Client: The target is a glutathione S-transferase from a flowering plant: MTLKIYADRMSQPSRAVIIFCKANRIHFEEIKIDLARRQQMSPEFREINPMGKVPAITDGKFKLFESHAILIYLACAFPGIADHWYPADLFKRAKIHSVLDWHHSNLRQGAAGYVFNSILAPAFGLPVSPKAAAEAEKVLSSSLSIIESFWLKGSGRFLVGSTQPSIADLSLVCEIMQLEGKELY

The starting design is a 64-residue minibinder: MSSSRLFRILSSNGRNILRLLKSFWDFFESNPDVFKAFLEFFGVKDEDDIDENPFFRFLRREAR

Structure prediction before any mutation:
Amino acid sequence: MTLKIYADRMSQPSRAVIIFCKANRIHFEEIKIDLARRQQMSPEFREINPMGKVPAITDGKFKLFESHAILIYLACAFPGIADHWYPADLFKRAKIHSVLDWHHSNLRQGAAGYVFNSILAPAFGLPVSPKAAAEAEKVLSSSLSIIESFWLKGSGRFLVGSTQPSIADLSLVCEIMQLEGKELY
Amino acid sequence: MSSSRLFRILSSNGRNILRLLKSFWDFFESNPDVFKAFLEFFGVKDEDDIDENPFFRFLRREAR
């Protein structure tokens, strides 16, 4: 197996992919892409991900980016992965995709904007746009409200009423935990 | 807990989200590699130092 994960551990989606592999005993080599030094912009890395973002993977000659797609690939490509991570049941799987798509378009947008404008930019002395910060906080707040009142309504421990986590839970938890901000130092 | 940014965000209207975070903590607490990686991502070198992170101390205290 020649799985390589191109990552920066300050990137919460990179951490989600790494955690998934460790939790499921998937062997991998971690290739550090130093975002602070703009290594994601190298021609070599952009052959794997033309958007210049982490995480990305190679599995032999197979190249893939987008953390949610990577999690789906990993859940399907290796033996011994428990079904709860990416259920074979059609209806459960459809709900997981609904959450992942919603997460990327909504929670991620608010959380990434909040982290940049409210945590990273102040910590590193970068220019802060009050308008951008306020908009990100508004999107984050509304996304958290929807998670609270809709995605997690009921008595289940995990998304979609599950008693065990899926890749959607892992991705969501990593996004939310980054809001604490301490890991960024 | 007032020093934890995440707790301040979630304390008044994040009860289900906190339950998810707690459930996730419980799920991985028995997996040394995952638990160690999770702690390191948040600046805690080993399990003896969990109490130095106010949010992790809260999650651990609520564990069952």
């Amino acid at each position: 197996m020649t799985l390589k994960i191109y990552a920066d551990r300050m990137s919460q989606p990179s951490r989600a992919v790494i955690i998934f592999c460790k939790a499921n005993r998937i062997h991998f080599e971690e290739i550090k892409i130093d975002l602070a030094r703009r290594q994601q912009m190298s021609p070599e890395f952009r052959e794997i991900n033309p958007m210049g973002k982490v995480p990305a993977i190679t599995d032999g000659k197979f190249k893939l980016f987008e953390s949610h797609a990577i999690l789906i690939y990993l859940a399907c490509a290796f033996p011994g992965i428990a079904d709860h991570w990416y259920p074979a049941d059609l209806f459960k799987r459809a709900k997981i995709h609904s959450v992942l798509d919603w997460h990327h378009s909504n929670l991620r947008q608010g959380a990434a904007g909040y982290v940049f404008n409210s945590i990273l930019a102040p910590a590193f002395g970068l220019p802060v746009s009050p308008k951008a910060a306020a908009e990100a906080e508004k999107v984050l707040s509304s996304s958290l409200s929807i998670i609270e009142s809709f995605w997690l309504k009921g008595s289940g421990r995990f998304l979609v009423g599950s008693t065990q986590p899926s890749i959607a839970d892992l991705s969501l938890v990593c996004e939310i935990m980054q809001l604490e901000g301490k890991e960024l130092y | 807990m007032s020093s934890s940014r995440l707790f301040r965000i979630l304390s008044s209207n994040g009860r289900n989200i906190l339950r998810l975070l707690k459930s996730f903590w419980d799920f991985f607490e028995s997996n040394p590699d995952v638990f160690k990686a999770f702690l390191e991502f948040f600046g805690v070198k080993d399990e003896d130092d969990i109490d130095e992170n106010p949010f992790f101390r809260f999650l651990r205290r609520e564990a069952r």

How does it sit?

Consultant: All structures and binding effects here are computed predictions, with no experimental measurements behind them. The binder's first helix lies by target Tyr114 and Ile176 to Glu180. Its second runs from target Glu148 across Phe158, Leu170 and Val173. Its third covers target Arg15, Ile19 and Lys22, and its fifth reaches target Met177. We compare each mutant with the reference, the best design so far.

Client: What about phenylalanine 24 to leucine with phenylalanine 28 to tyrosine, in the second helix?

Consultant: That mutant scores below the reference. Leu24 keeps target Phe158 and Val173 and adds Pro165, but leaves Asp169 and Leu170. Tyr28 picks up Leu170, possibly at the cost of bringing a hydroxyl into a greasy patch. Either swap could be responsible.

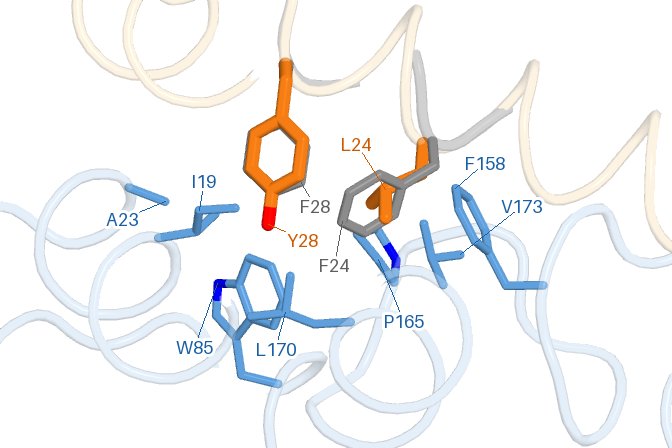
Phenylalanine 24 to leucine and phenylalanine 28 to tyrosine near target Ile19, Phe158 and Leu170, with old side chains gray, new ones orange and target residues blue. In every panel, a dashed line is a polar contact in that particular model; the text goes by what most predictions agree on, which may be fewer bonds.

Client: And leucine 21 to glutamate in the second helix, with phenylalanine 41 to proline in the third?

Consultant: Predicted affinity is lower. Leu21 covers target Val173, Ile176 and Met177, while glutamate keeps only Ile176. Phe41 spans target Arg9, Arg15, Ile18 and Ile19, while proline keeps only Arg15 and may also strain the helix.

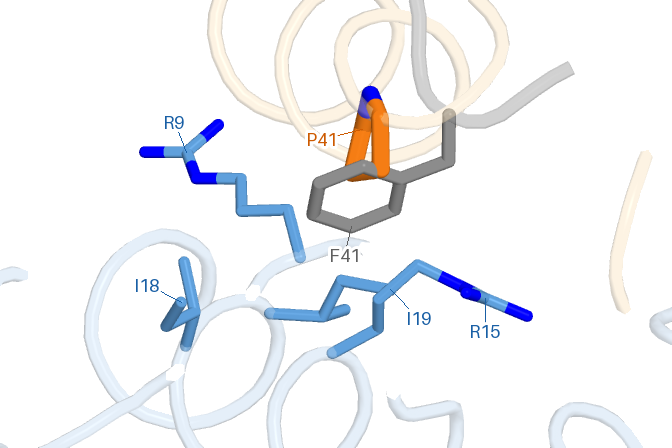
Phenylalanine 41 to proline beside target Arg9, Arg15, Ile18 and Ile19.

Client: Suppose leucine 21 to glutamate comes with asparagine 13 to valine, in a loop?

Consultant: We expect a weaker binder. Position 13 only grazes the target either way. Glu21 loses the leucine's hydrophobic contacts and sits near the like charge of target Glu180, making it the likelier cause.

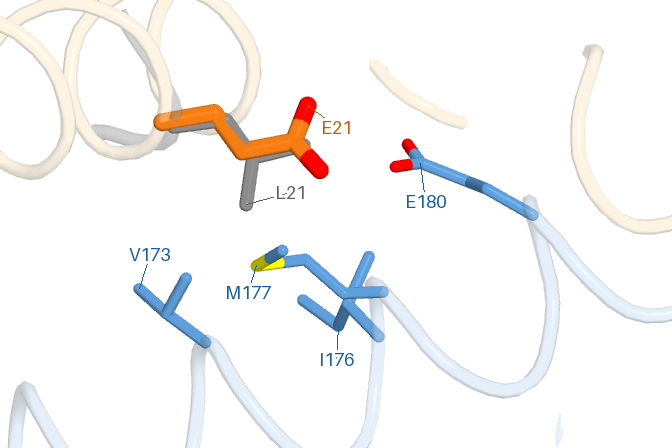
Leucine 21 to glutamate among target Val173, Ile176, Met177 and Glu180.

Client: What of alanine 37 to leucine and phenylalanine 42 to tyrosine, in the third helix?

Consultant: This mutant scores above the reference and replaces it. Leu37 keeps target Lys22 and reaches Ile19, which alanine is too short to touch. Tyr42 retains target Met177 and Glu183 and adds Arg15. Fuller coverage plausibly helps, though the swaps' shares can't be separated.

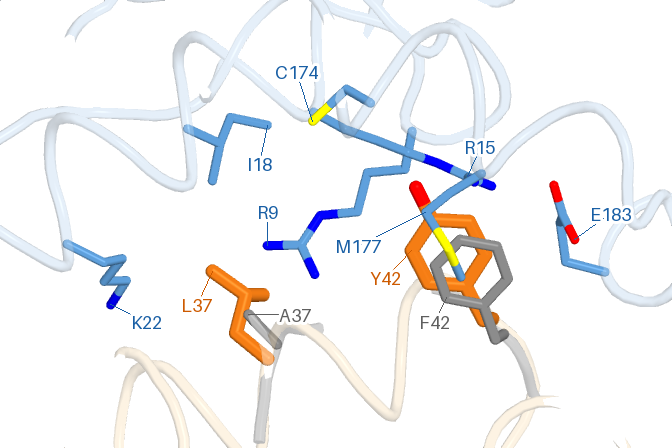
Alanine 37 to leucine and phenylalanine 42 to tyrosine near target Arg15, Lys22 and Met177.

Client: Next, phenylalanine 41 to aspartate, with phenylalanine 56 to valine in the fifth helix?

Consultant: Predicted affinity is far lower. Asp41 forms a salt bridge with target Arg15 and touches Gln178, but abandons Arg9, Ile18 and Ile19. Val56 loses the phenylalanine's contact with target Met177. The charge pair apparently cannot repay so much lost packing.

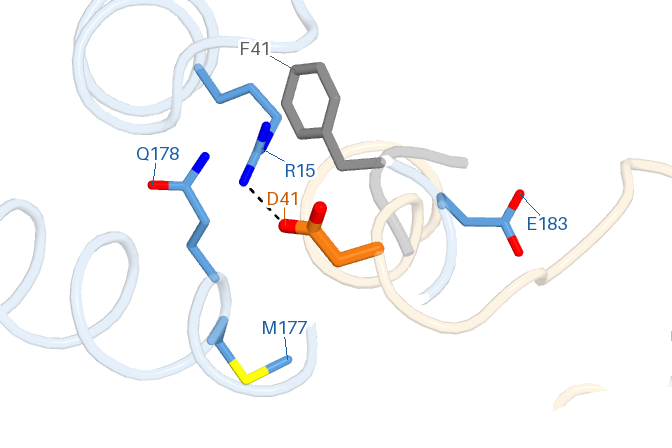
Phenylalanine 41 to aspartate near target Arg15 and Gln178, with the old binder laid onto the new pose.

Client: How about arginine 5 to methionine in the first helix, with phenylalanine 24 to lysine?

Consultant: It scores far below the reference. Met5 keeps target Tyr114 and adds Leu179, but loses Ile119 and a backbone hydrogen bond to Glu180. Lys24 holds only target Val173 from the ring's broad, mostly nonpolar patch, which probably suits a charge poorly.

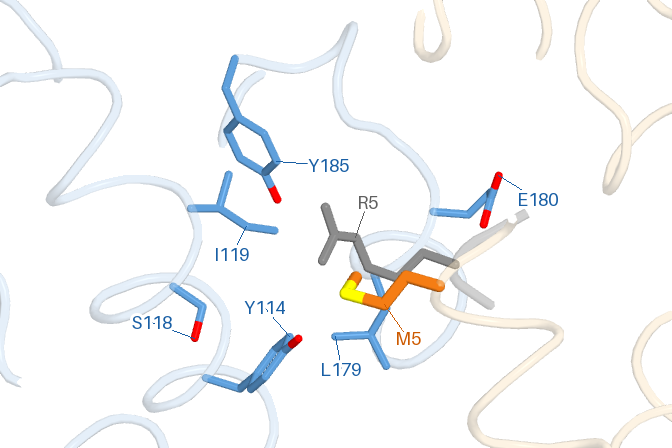
Arginine 5 to methionine near target Tyr114, Ile119, Leu179 and Glu180.

Client: And phenylalanine 24 to methionine, with glutamate 40 to serine in the third helix?

Consultant: This is expected to be a stronger binder, and becomes the reference. Met24 gives up target Phe158 but keeps Pro165, Asp169, Leu170 and Val173, and binder Phe28 now reaches Leu170. A flexible hydrophobic chain may fit well here. Position 40 only brushes target Arg9 before and after, so the contacts don't settle which swap helps.

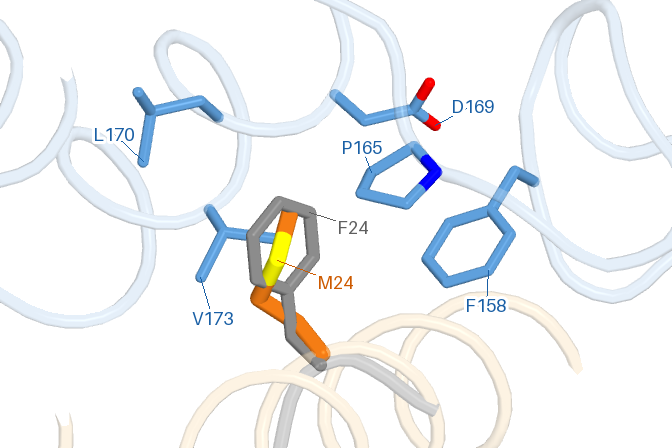
Phenylalanine 24 to methionine among target Phe158, Pro165, Asp169, Leu170 and Val173.

Client: What happens with phenylalanine 28 to leucine, plus lysine 45 to histidine in a loop?

Consultant: Predicted affinity is about the same, so the reference stays. Leu28 loses target Leu170 and scarcely meets Ile19, suggesting the ring's contacts are dispensable. Neither residue at 45 makes lasting contact.

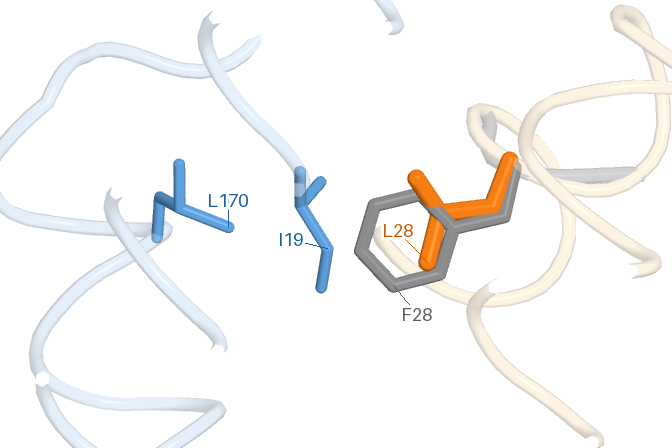
Phenylalanine 28 to leucine near target Ile19 and Leu170.

Client: Glycine 14 to phenylalanine and arginine 15 to proline, where the binder's second helix begins?

Consultant: The mutant scores level with the reference. Phe14 adds packing against target Leu144, Ser145 and Glu148. Pro15 touches Glu148 but, lacking an amide hydrogen, loses the backbone hydrogen bond to it. Gain and loss may cancel.

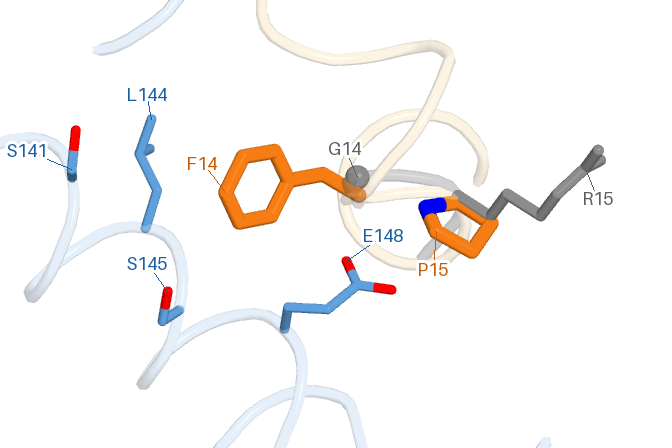
Glycine 14 to phenylalanine and arginine 15 to proline beside target Leu144, Ser145 and Glu148.

Client: And the loop swaps asparagine 31 to aspartate and valine 44 to isoleucine?

Consultant: Little changes in predicted affinity. Asn31 skims target Ala23, whereas Asp31 forms a salt bridge with target Arg25, perhaps too exposed to water to add much. Position 44 has no steady contact in either form.

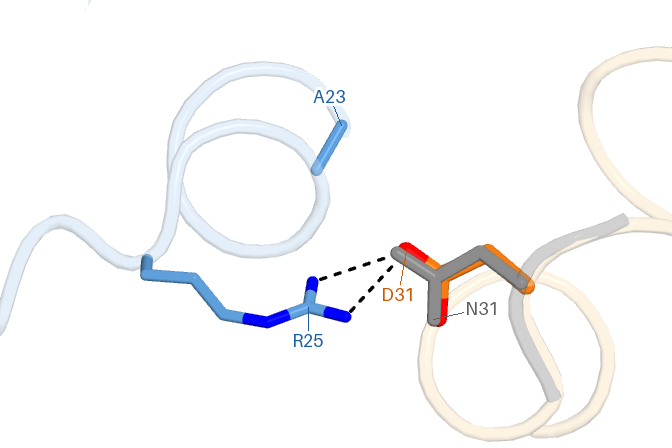
Asparagine 31 to aspartate near target Ala23 and Arg25.

Client: What about phenylalanine 28 to methionine with asparagine 31 to leucine?

Consultant: We expect a comparable binder. Met28 keeps target Ile19 but drops Leu170, and Leu31 settles against target Ala23. Binder Leu37 meanwhile loses target Ile18 and Ile19, so packing seems redistributed more than increased.

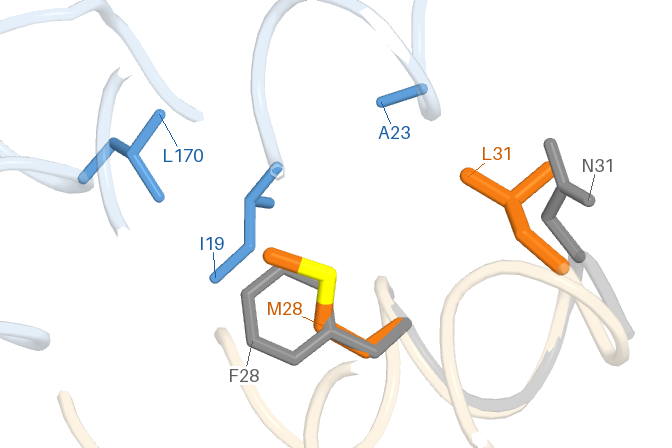
Phenylalanine 28 to methionine and asparagine 31 to leucine near target Ile19, Ala23 and Leu170.

Client: Phenylalanine 41 to glutamine, with phenylalanine 56 to leucine?

Consultant: This one scores below the reference. Gln41 hydrogen-bonds to target Arg15 and, through its backbone, to Lys182 and Glu183, but leaves Arg9, Ile18 and Ile19. Leu56 hardly reaches target Met177. Again, polar bonds seem a poor trade for nonpolar packing.

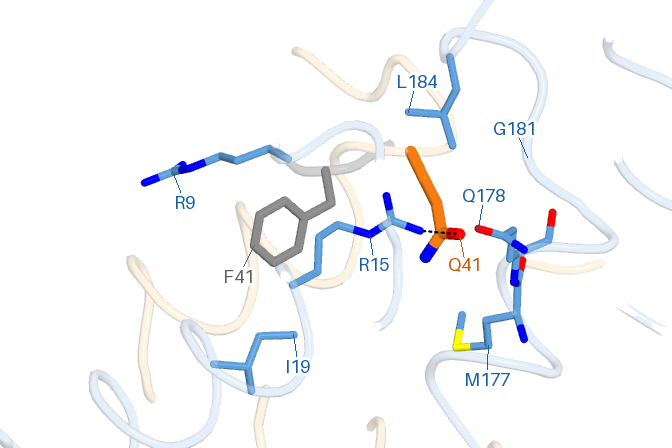
Phenylalanine 41 to glutamine near target Arg15, Ile19 and Leu184.

Client: How about leucine 6 to glutamate in the first helix, with isoleucine 17 to tyrosine in the second?

Consultant: A weaker binder is expected. Leu6 nestles against target Ile176, Met177, Leu179 and Glu180, while glutamate makes no stable contact. Tyr17 keeps target Ile176 and the backbone bond to Glu148, but loses packing with Leu144, Ile147 and Glu148. Both sites may prefer compact hydrophobic side chains.

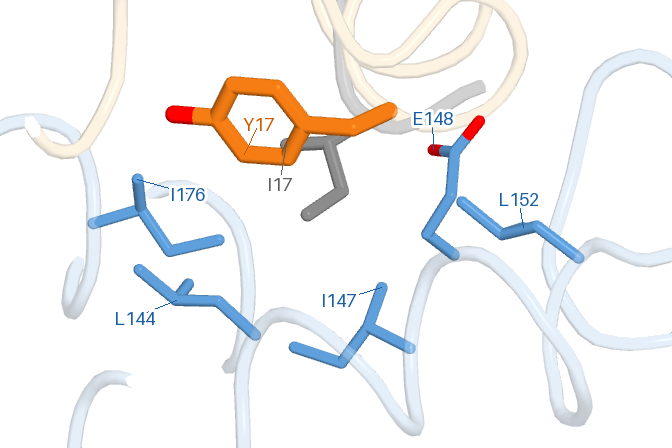
Isoleucine 17 to tyrosine among target Leu144, Ile147, Glu148 and Ile176.

Client: And leucine 6 to tyrosine with isoleucine 17 to arginine?

Consultant: Predicted affinity drops. Arg17 preserves the isoleucine's contacts and adds a salt bridge with target Glu148 and a hydrogen bond to the Leu144 backbone. Tyr6 leaves the leucine's site for target Lys182. That points toward position 6, although partly burying arginine could also cost something.

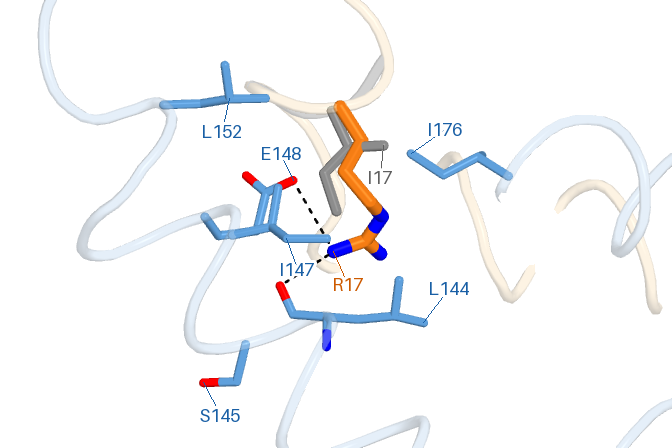
Isoleucine 17 to arginine among target Leu144, Ile147, Glu148 and Ile176.

Client: What of methionine 24 to leucine, with glutamate 52 to lysine in the fourth helix?

Consultant: It scores about even with the reference. Leu24 trades target Asp169 for Phe158 and keeps Pro165, Leu170 and Val173, while position 52 stays off the interface. Leucine looks acceptable here, hinting that the earlier Leu24 mutant suffers from its Tyr28, though the surrounding sequence differs.

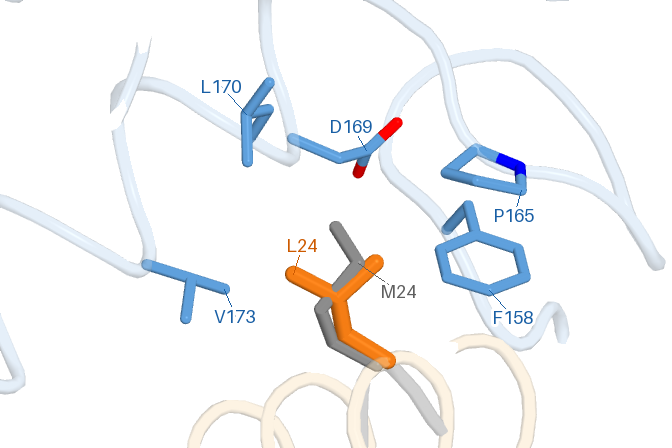
Methionine 24 to leucine among target Phe158, Pro165, Leu170 and Val173.

Client: Leucine 20 to phenylalanine in the second helix, with phenylalanine 41 to leucine?

Consultant: Predicted affinity is essentially unchanged. Phe20 adds target Leu172 to Leu152, Phe158, Asp169 and Val173, though binder Leu21 loses some packing. Leu41 drops target Ile18 but retains Arg9, Arg15 and Ile19. Both positions stay hydrophobic, which is probably why the swaps are tolerated.

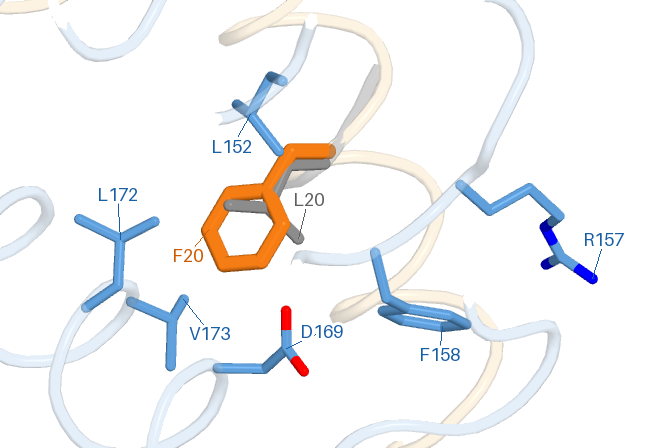
Leucine 20 to phenylalanine among target Leu152, Phe158, Leu172 and Val173.

Client: And asparagine 13 to lysine with phenylalanine 41 to aspartate?

Consultant: We expect a much weaker binder. Lys13, like asparagine, only grazes target Glu148. Asp41 touches target Arg9 and Arg15 but loses Ile18, Ile19 and the backbone bond to Arg15. Both Asp41 mutants fall sharply, suggesting this site needs nonpolar bulk despite the nearby arginines.

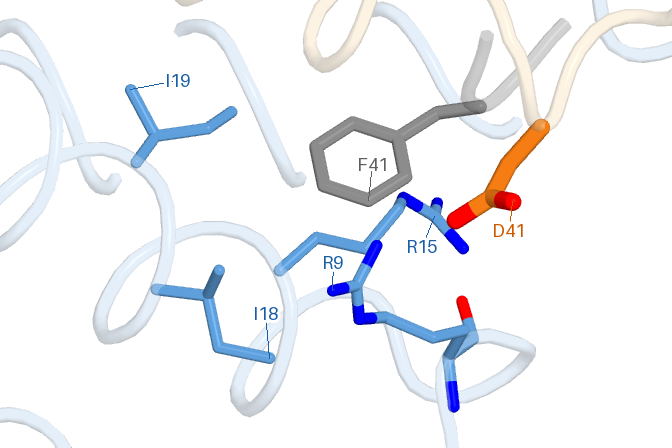
Phenylalanine 41 to aspartate beside target Arg9, Arg15, Ile18 and Ile19.

Client: Which design is best overall?

Consultant: The one carrying phenylalanine 24 to methionine, alanine 37 to leucine, glutamate 40 to serine and phenylalanine 42 to tyrosine. It scores far above the start, with a confidently predicted interface.

Its sequence is: MSSSRLFRILSSNGRNILRLLKSMWDFFESNPDVFKLFLSFYGVKDEDDIDENPFFRFLRREAR

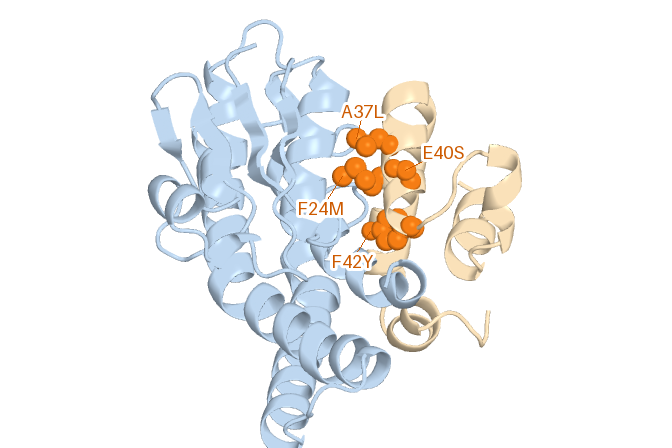
The final complex, with the target pale blue, the binder pale orange and side chains that differ from the start as orange spheres.

Client: So what does this target want from a binder?

Consultant: The predictions favor broad hydrophobic coverage, though paired swaps leave individual roles inferred. Binder Leu6, Ile17 and Leu21 cover the target surface around Ile176. Position 20 takes leucine or phenylalanine against target Phe158 and Val173, and position 24 takes methionine or leucine by Leu170. Position 41 wants phenylalanine or leucine over target Arg15 and Ile19, with Leu37 alongside, while Tyr42, Phe55 and Phe56 cover target Met177. Backbone hydrogen bonds to target Glu148 and Glu180 accompany this packing.

The predictions argue against charges at binder positions 6, 21, 24 and 41, tyrosine at 6, and proline or glutamine at 41. Above all, avoid giving up hydrophobic packing for a salt bridge or hydrogen bond.